Researcher: The target is a PPP domain-containing protein from jawed vertebrates, possibly just one domain of it. The site is a largely helical, hydrophobic surface toward its C-terminus, and the binder is a three-helix miniprotein of 79 residues.

Target sequence: MAEEERSVQAEKLKEKANNYFKEKDYENAIKYYTEALDLNPSNAIYYSNRSLAYLRTECYGYALADATRALEIDKNYIKGYYRRATSNMALGKFKAALKDYETVVRVRPNDKDAKMKYQECNKIVKQKAFERAIASDELKRSVVDSLDIENMSEWMKLIFLVAPPPVRQFLLFKTEFLFFILSVTIKNQPSYEPLTLCLIKTIGS

Starting binder: MSEELLEKLKVASEKKKKFKDRYEARKKNGSDDDDDKLIEAFEEFLDAVLDLIEVMAEEGGNDVVLKALANFKEYVKNR

The two are predicted to dock like this:
């Protein structure tokens, strides 16, 4: 009876918090979700709703904590993974966010919004991995070693013939970097594709 | 097309022409004395293309390209 009355009261407080949330009064929404949790601390939905209100107020650390707690209560609560991914994304923890977005997309393969969020996060993770790779001295040397001189244009072959070895190696590295960065530019800025393709052709010929 | 992008495109085109002229002259004359000028013109063209790509990335908000360019410039500076 008392437990059932607390559960009914908690649901009323959640509905009150939902109304404040709809009016974009997130401070009162958080207040009443917190009061609902005081009466019923084992409800994943209350934690997930408060996490969203924290996201709207840019309190990302609190949003992460609530999303994590919701998933501890109910590991099958898909919105909890979405909340945790969004919180980690805002905190710059992109690999952690990617894992949670992947979970959402796997369970909801027809959810277009979740797919878009997964793709955006995956792009960032790949971009940061590339940035770390090109900063490595070992990668820079590996790029130089992998160049296929036999397929170079005639004017590049002449440059390689006349340039001293340290200059030749540097020019080769700069040229390979240009081809790489032009390929990234095409993927990320399709509106510049005609100009970017022209530059690739000009350098290669 | 922005004014800054157009300016960088003009510079790259000028550097390309300078390089091509020196390439053709070297090919015809076969003189070793012009090799330093040919190398210089080629590098100036590559640098002009890098400058053009940077403006394209700035205008498009392409943070990956901008960070890659910054890392490359730092590597070059510290050689």
């Amino acid at each position: 009876m008392a437990e059932e009355e607390r559960s009914v009261q908690a649901e009323k407080l959640k509905e009150k918090a939902n109304n404040y949330f709809k009016e974009k009064d997130y401070e009162n929404a958080i207040k009443y979700y917190t009061e609902a949790l005081d009466l019923n601390p084992s409800n994943a939905i209350y934690y997930s709703n408060r996490s969203l209100a924290y996201l709207r107020t840019e309190c990302y650390g609190y949003a992460l904590a609530d999303a994590t707690r919701a998933l501890e209560i109910d590991k099958n609560y898909i919105k909890g993974y979405y909340r945790r991914a969004t919180s980690n994304m805002a905190l710059g923890k992109f690999k952690a966010a990617l894992k949670d977005y992947e979970t959402v997309v796997r369970v909801r393969p027809n959810d277009k919004d979740a797919k878009m969020k997964y793709q955006e996060c995956n792009k960032i993770v790949k971009q940061k991995a590339f940035e770390r790779a090109i900063a490595s001295d070992e990668l820079k040397r590996s790029v130089v070693d992998s160049l296929d001189i036999e397929n170079m244009s005639e004017w590049m072959k002449l440059i390689f013939l006349v340039a001293p070895p340290p200059v030749r190696q540097f020019l080769l590295f700069k040229t390979e970097f240009l081809f790489f960065i032009l390929s990234v530019t095409i993927k990320n800025q399709p509106s510049y594709e005609p100009l970017t393709l022209c530059l690739i052709k000009t350098i290669g010929s | 097309m922005s004014e800054e992008l157009l300016e960088k495109l003009k510079v790259a085109s000028e550097k390309k022409k300078k390089f091509k002229d020196r390439y053709e002259a070297r090919k015809k004359n076969g003189s070793d004395d012009d090799d330093d000028k040919l190398i210089e013109a080629f590098e100036e063209f590559l640098d002009a293309v890098l400058d053009l790509i940077e403006v394209m990335a700035e205008e498009g908000g392409n943070d990956v390209v901008l960070k890659a360019l910054a890392n490359f410039k730092e590597y070059v500076k510290n050689r």

Modeller: All the structures and binding outcomes we discuss are computed, not measured. Each candidate is compared with the baseline, the best design so far.

Researcher: What do K20L in helix 1 and R79Y at the tail do?

Modeller: They are predicted to be harmless, with no gain, so the baseline stays. Leu20 only grazes target Trp155, as lysine does, and Tyr79 takes over arginine's packing on target Phe170.

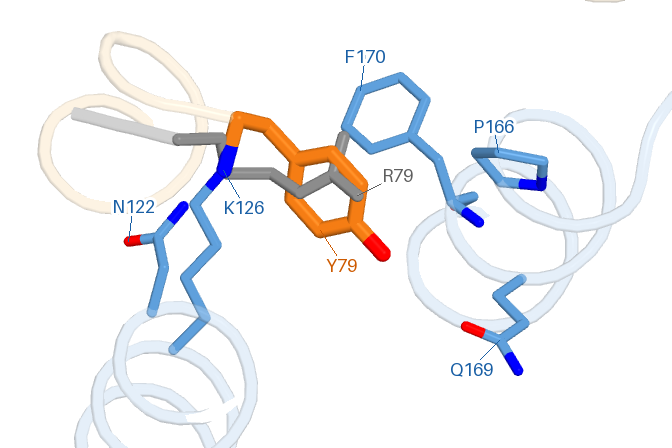
R79Y near target Pro166 and Phe170, old binder overlaid on the new pose, with the old side chain gray, the new orange and target residues blue. Here and below, any dashes link polar atoms that lie close in one sampled model; the text counts only contacts that most of the models share.

Researcher: And L50I, in helix 2?

Modeller: It is predicted to be tolerated, and is not kept. Isoleucine, branching nearer the backbone, holds on to target Lys174 and Leu178 but loses Phe177.

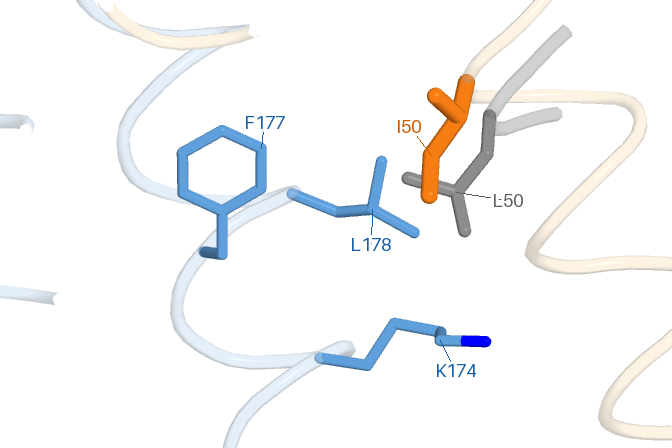
L50I with target Lys174, Phe177 and Leu178.

Researcher: What about F45W, in the same helix?

Modeller: This edit is predicted to improve binding and enters the baseline. Phenylalanine lies against target Thr202 and Ile203, while tryptophan also reaches Trp155. The larger ring probably helps by bridging two hydrophobic patches.

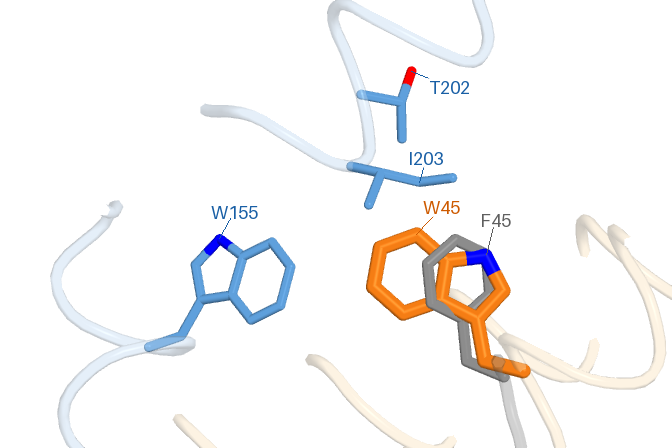
F45W with target Trp155, Thr202 and Ile203.

Researcher: How does V49L in helix 2 fare with F72Y in helix 3?

Modeller: The pair is level by the score, so neither carries forward. Leu49 retains target Leu178 and Ile203 but gives up Leu199. Tyr72 covers target Phe173, Lys174 and Phe177 just as phenylalanine does.

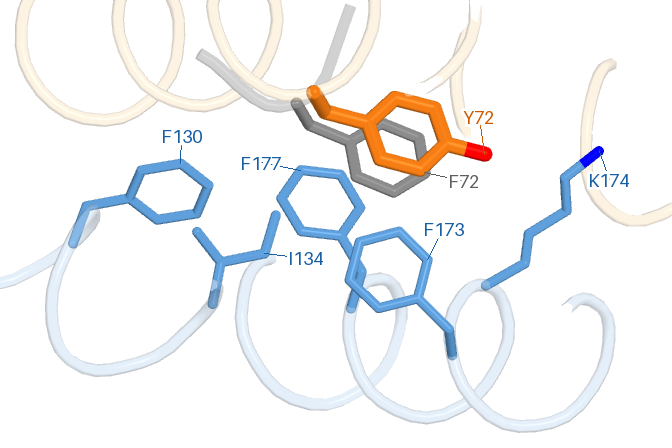
F72Y with target Phe173, Lys174 and Phe177.

Researcher: Suppose I39L and L50I in helix 2 join L69I and N71K in helix 3?

Modeller: That candidate is superior by the score and becomes the baseline. Leu39 trades target Val162 for Ile159, keeping Ala163. Ile50 moves from target Phe177 and Leu178 to Lys174 and Ile181, and Ile69 adds Ile181 to its Phe177 contact. Asn71 barely meets the target, whereas Lys71 rests on its Phe130. A closer hydrophobic fit may explain the gain, but no single edit can take credit, and L50I alone gives none.

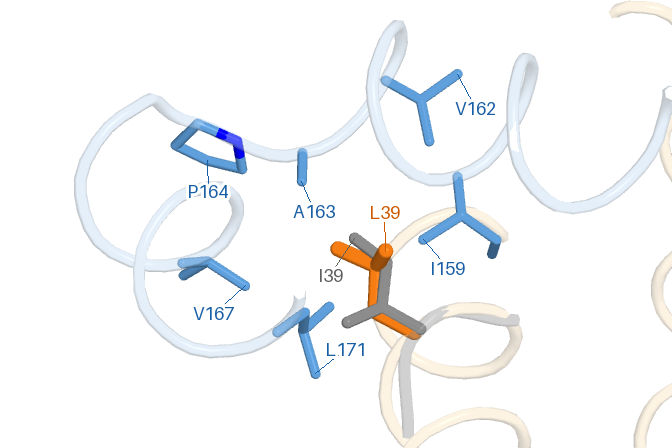
I39L with target Ile159, Val162 and Ala163.

Researcher: What happens with L38P, E43P, F72A and R79L?

Modeller: Together they are predicted to be severely damaging and are discarded. No reliable pose emerges, so only the old contacts can guide us. In the baseline, Leu38 touches target Ile159, Glu43 forms a salt bridge with target Lys174, Phe72 lies among target aromatics, and Arg79 meets target Phe170. Two prolines probably disrupt helix 2, and alanine removes a well-packed ring, but their shares cannot be separated.

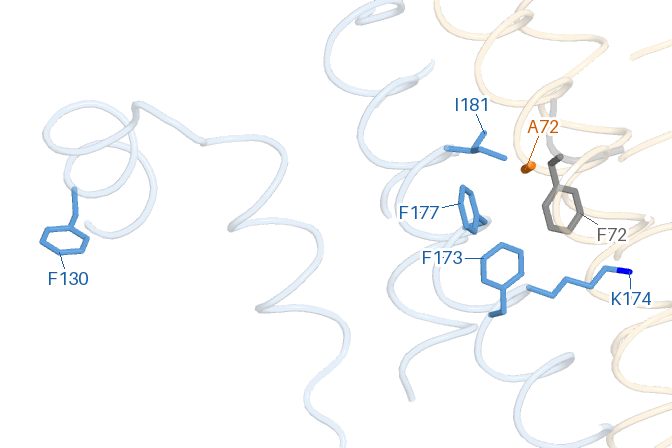
F72A with target Phe130, Phe173, Lys174 and Phe177.

Researcher: How about V64K, early in helix 3?

Modeller: It is predicted to be neutral, leaving the baseline unchanged. Lysine preserves valine's packing on target Val184 and adds a salt bridge to Asp137. Such pairs often gain little, since both charges are already well solvated by water.

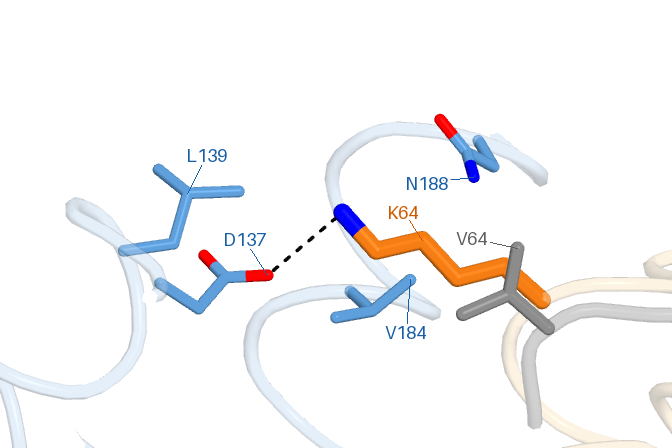
V64K with target Asp137 and Val184.

Researcher: And L9N, in helix 1?

Modeller: The score is about the same, and Leu9 stays. Leucine only brushes target Leu195, while asparagine hydrogen-bonds to target Ser142 in a shifted pose. Binder Leu5 moves from target Tyr192 to Leu139, so helix 1 seems to exchange one set of contacts for another.

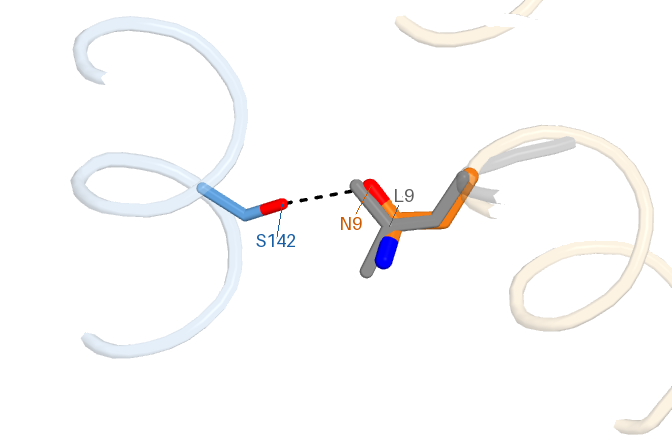
L9N with target Ser142, old binder overlaid on the new pose.

Researcher: What does V49H do?

Modeller: It is predicted to be tolerated but is not adopted. Histidine keeps target Leu178, loses Leu199 and Ile203, touches Leu147 and hydrogen-bonds to Ser146. Finding that partner may offset the cost of putting a polar ring among hydrophobic residues.

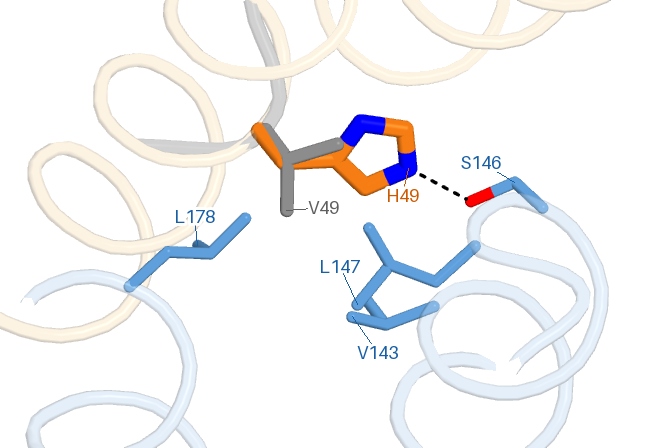
V49H with target Ser146, Leu147 and Leu178, old binder overlaid on the new pose.

Researcher: What about F72Y by itself?

Modeller: Predicted binding is essentially unchanged, so Phe72 remains. Both rings contact target Phe130, Phe173, Lys174 and Phe177, and the hydroxyl adds no hydrogen bond to the target.

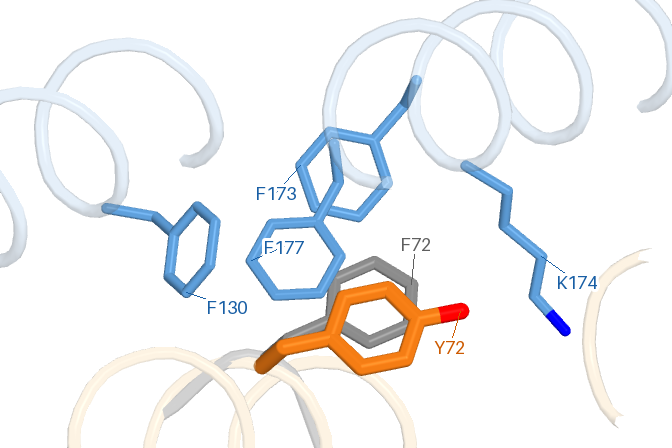
F72Y with target Phe130, Phe173, Lys174 and Phe177.

Researcher: And E59S, at the end of helix 2?

Modeller: This edit is predicted to be harmless, though it is not kept. Glutamate hydrogen-bonds to target Tyr192, whereas the shorter serine makes no lasting contact. That bond appears dispensable.

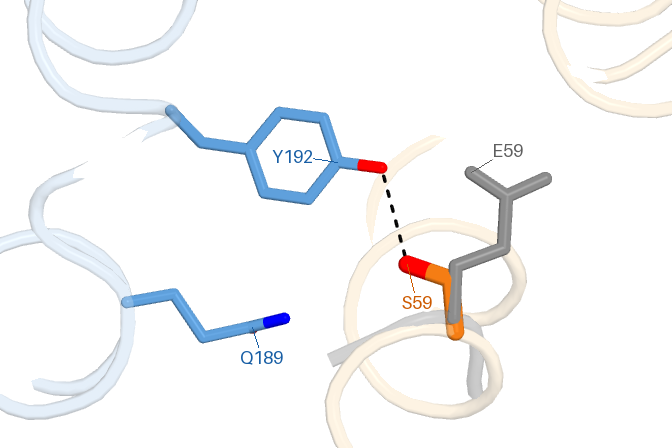
E59S with target Gln189 and Tyr192.

Researcher: What if K16R in helix 1 is paired with V49L?

Modeller: The pair is predicted to be advantageous, and both edits join the baseline. Arg16 keeps lysine's packing on target Thr202 and adds a hydrogen bond to Ser205. Leu49 again holds target Leu178 and Ile203 without Leu199. The new bond is a plausible contributor, since V49L brings no gain alongside F72Y, but neither edit is tested alone.

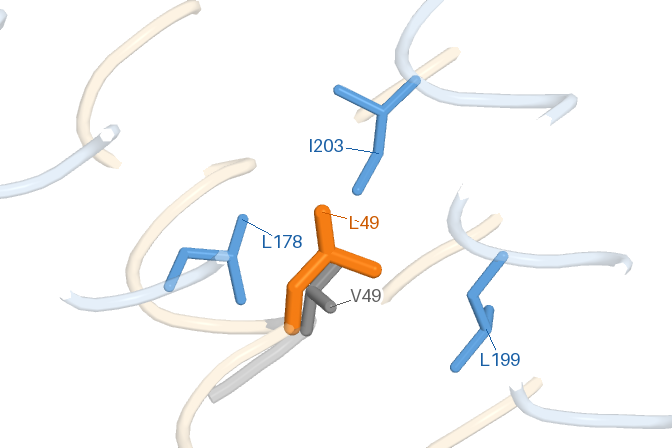
V49L with target Leu178, Leu199 and Ile203.

Researcher: How do R16K, L39F, V64R and V65T fare together?

Modeller: They are predicted to impair binding, and the baseline stands. The pose shifts, and Lys16 leaves target Thr202 and Ser205 for a salt bridge with Asp148. Phe39 keeps leucine's contacts and adds target Pro164 and Val167. Positions 64 and 65 both lose target Val184: Arg64 finds no steady partner, and Thr65 hydrogen-bonds to target Thr185. Binder Phe42 also leaves target Trp155. The lost packing may outweigh the new contacts, though no one edit can be blamed.

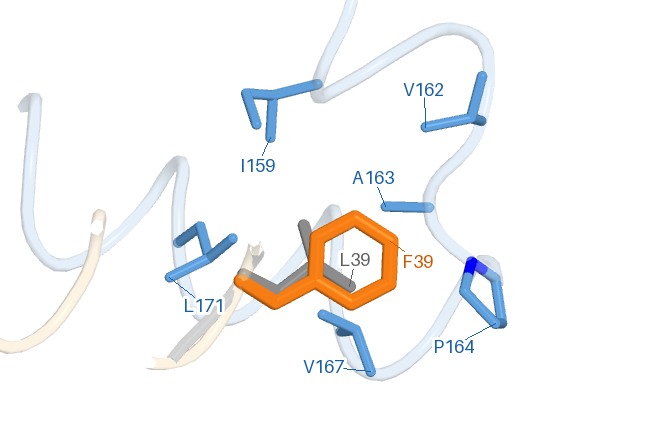
L39F with target Ile159, Val162, Ala163, Pro164 and Val167, old binder overlaid on the new pose.

Researcher: And V64E?

Modeller: It makes no real difference by the score, so Val64 stays. Glutamate still touches target Val184, and adds a salt bridge to Lys187 and a hydrogen bond to Asn188. As with lysine here, extra polar contacts bring no predicted benefit.

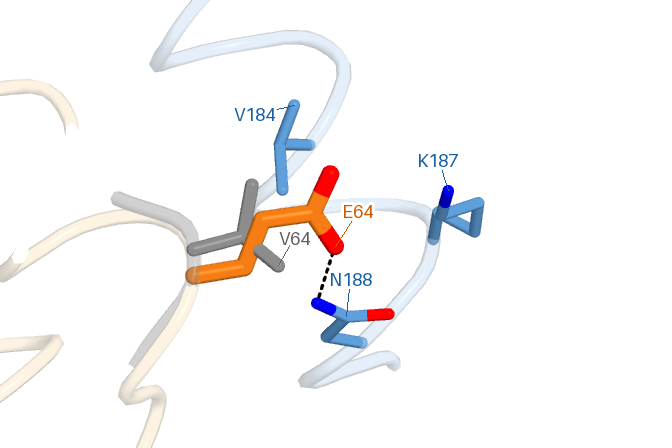
V64E with target Val184, Lys187 and Asn188.

Researcher: What does F72Y do on the present baseline?

Modeller: Again it is predicted to be tolerated, and is left out. Either ring sits against target Phe173, Lys174 and Phe177, suggesting that the shared aromatic face is what counts.

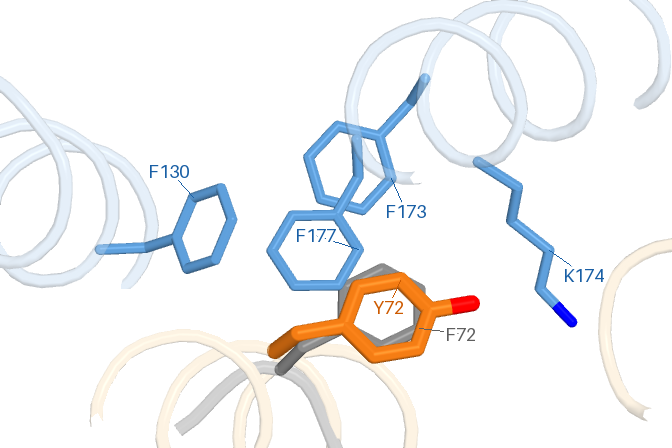
F72Y with target Phe173, Lys174 and Phe177.

Researcher: And I53A, in helix 2?

Modeller: It is predicted to be harmless, with no gain to carry forward. Alanine keeps target Ile181 but loses Leu182. Binder Ile50 picks up target Leu178, which may compensate for the smaller side chain.

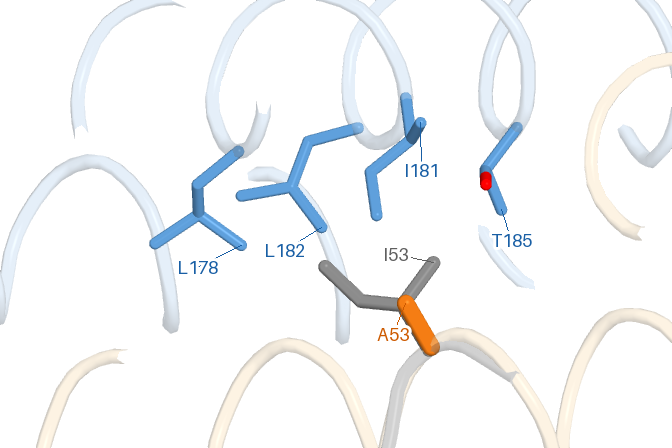
I53A with target Leu178, Ile181 and Leu182.

Researcher: Which design is best overall?

Modeller: The one carrying K16R, I39L, F45W, V49L, L50I, L69I and N71K. It is far superior to the start by the score, and its interface is predicted with confidence.

Final binder: MSEELLEKLKVASEKRKKFKDRYEARKKNGSDDDDDKLLEAFEEWLDALIDLIEVMAEEGGNDVVLKAIAKFKEYVKNR

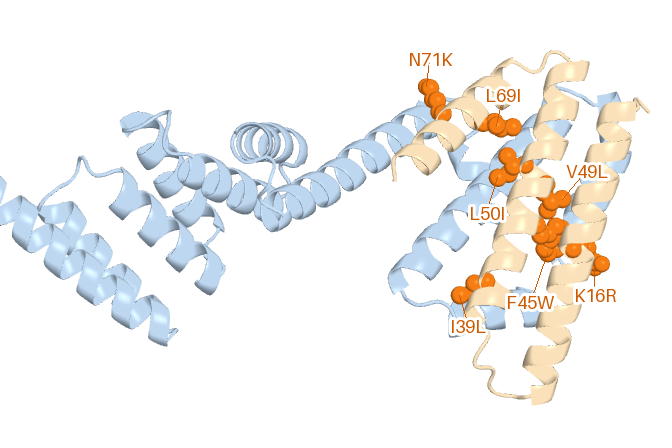
The final complex, with the target pale blue, the binder pale orange and side chains that differ from the start as orange spheres.

Researcher: So what does this target want from a binder?

Modeller: The predictions favor broad hydrophobic coverage. Binder Phe19, Tyr23, Phe42 and Trp45 gather around target Trp155, with tryptophan preferred to phenylalanine at 45. Aliphatic side chains at binder positions 39, 49, 50 and 69 cover target Ile159, Leu178, Ile181 and Ile203, and a ring at 72, phenylalanine or tyrosine, suits target Phe173 and Phe177. Among polar contacts, the best design pairs Glu43 and Asp47 with target Lys174, and Arg16 with target Ser205.

Binder positions 9, 20, 53, 59 and 79 accept the substitutions tried, and salt bridges from 64 add no predicted affinity. Though the evidence comes from combined edits, the predictions argue against prolines in helix 2, removing the ring at 72, and losing the packing on target Val184 and Trp155.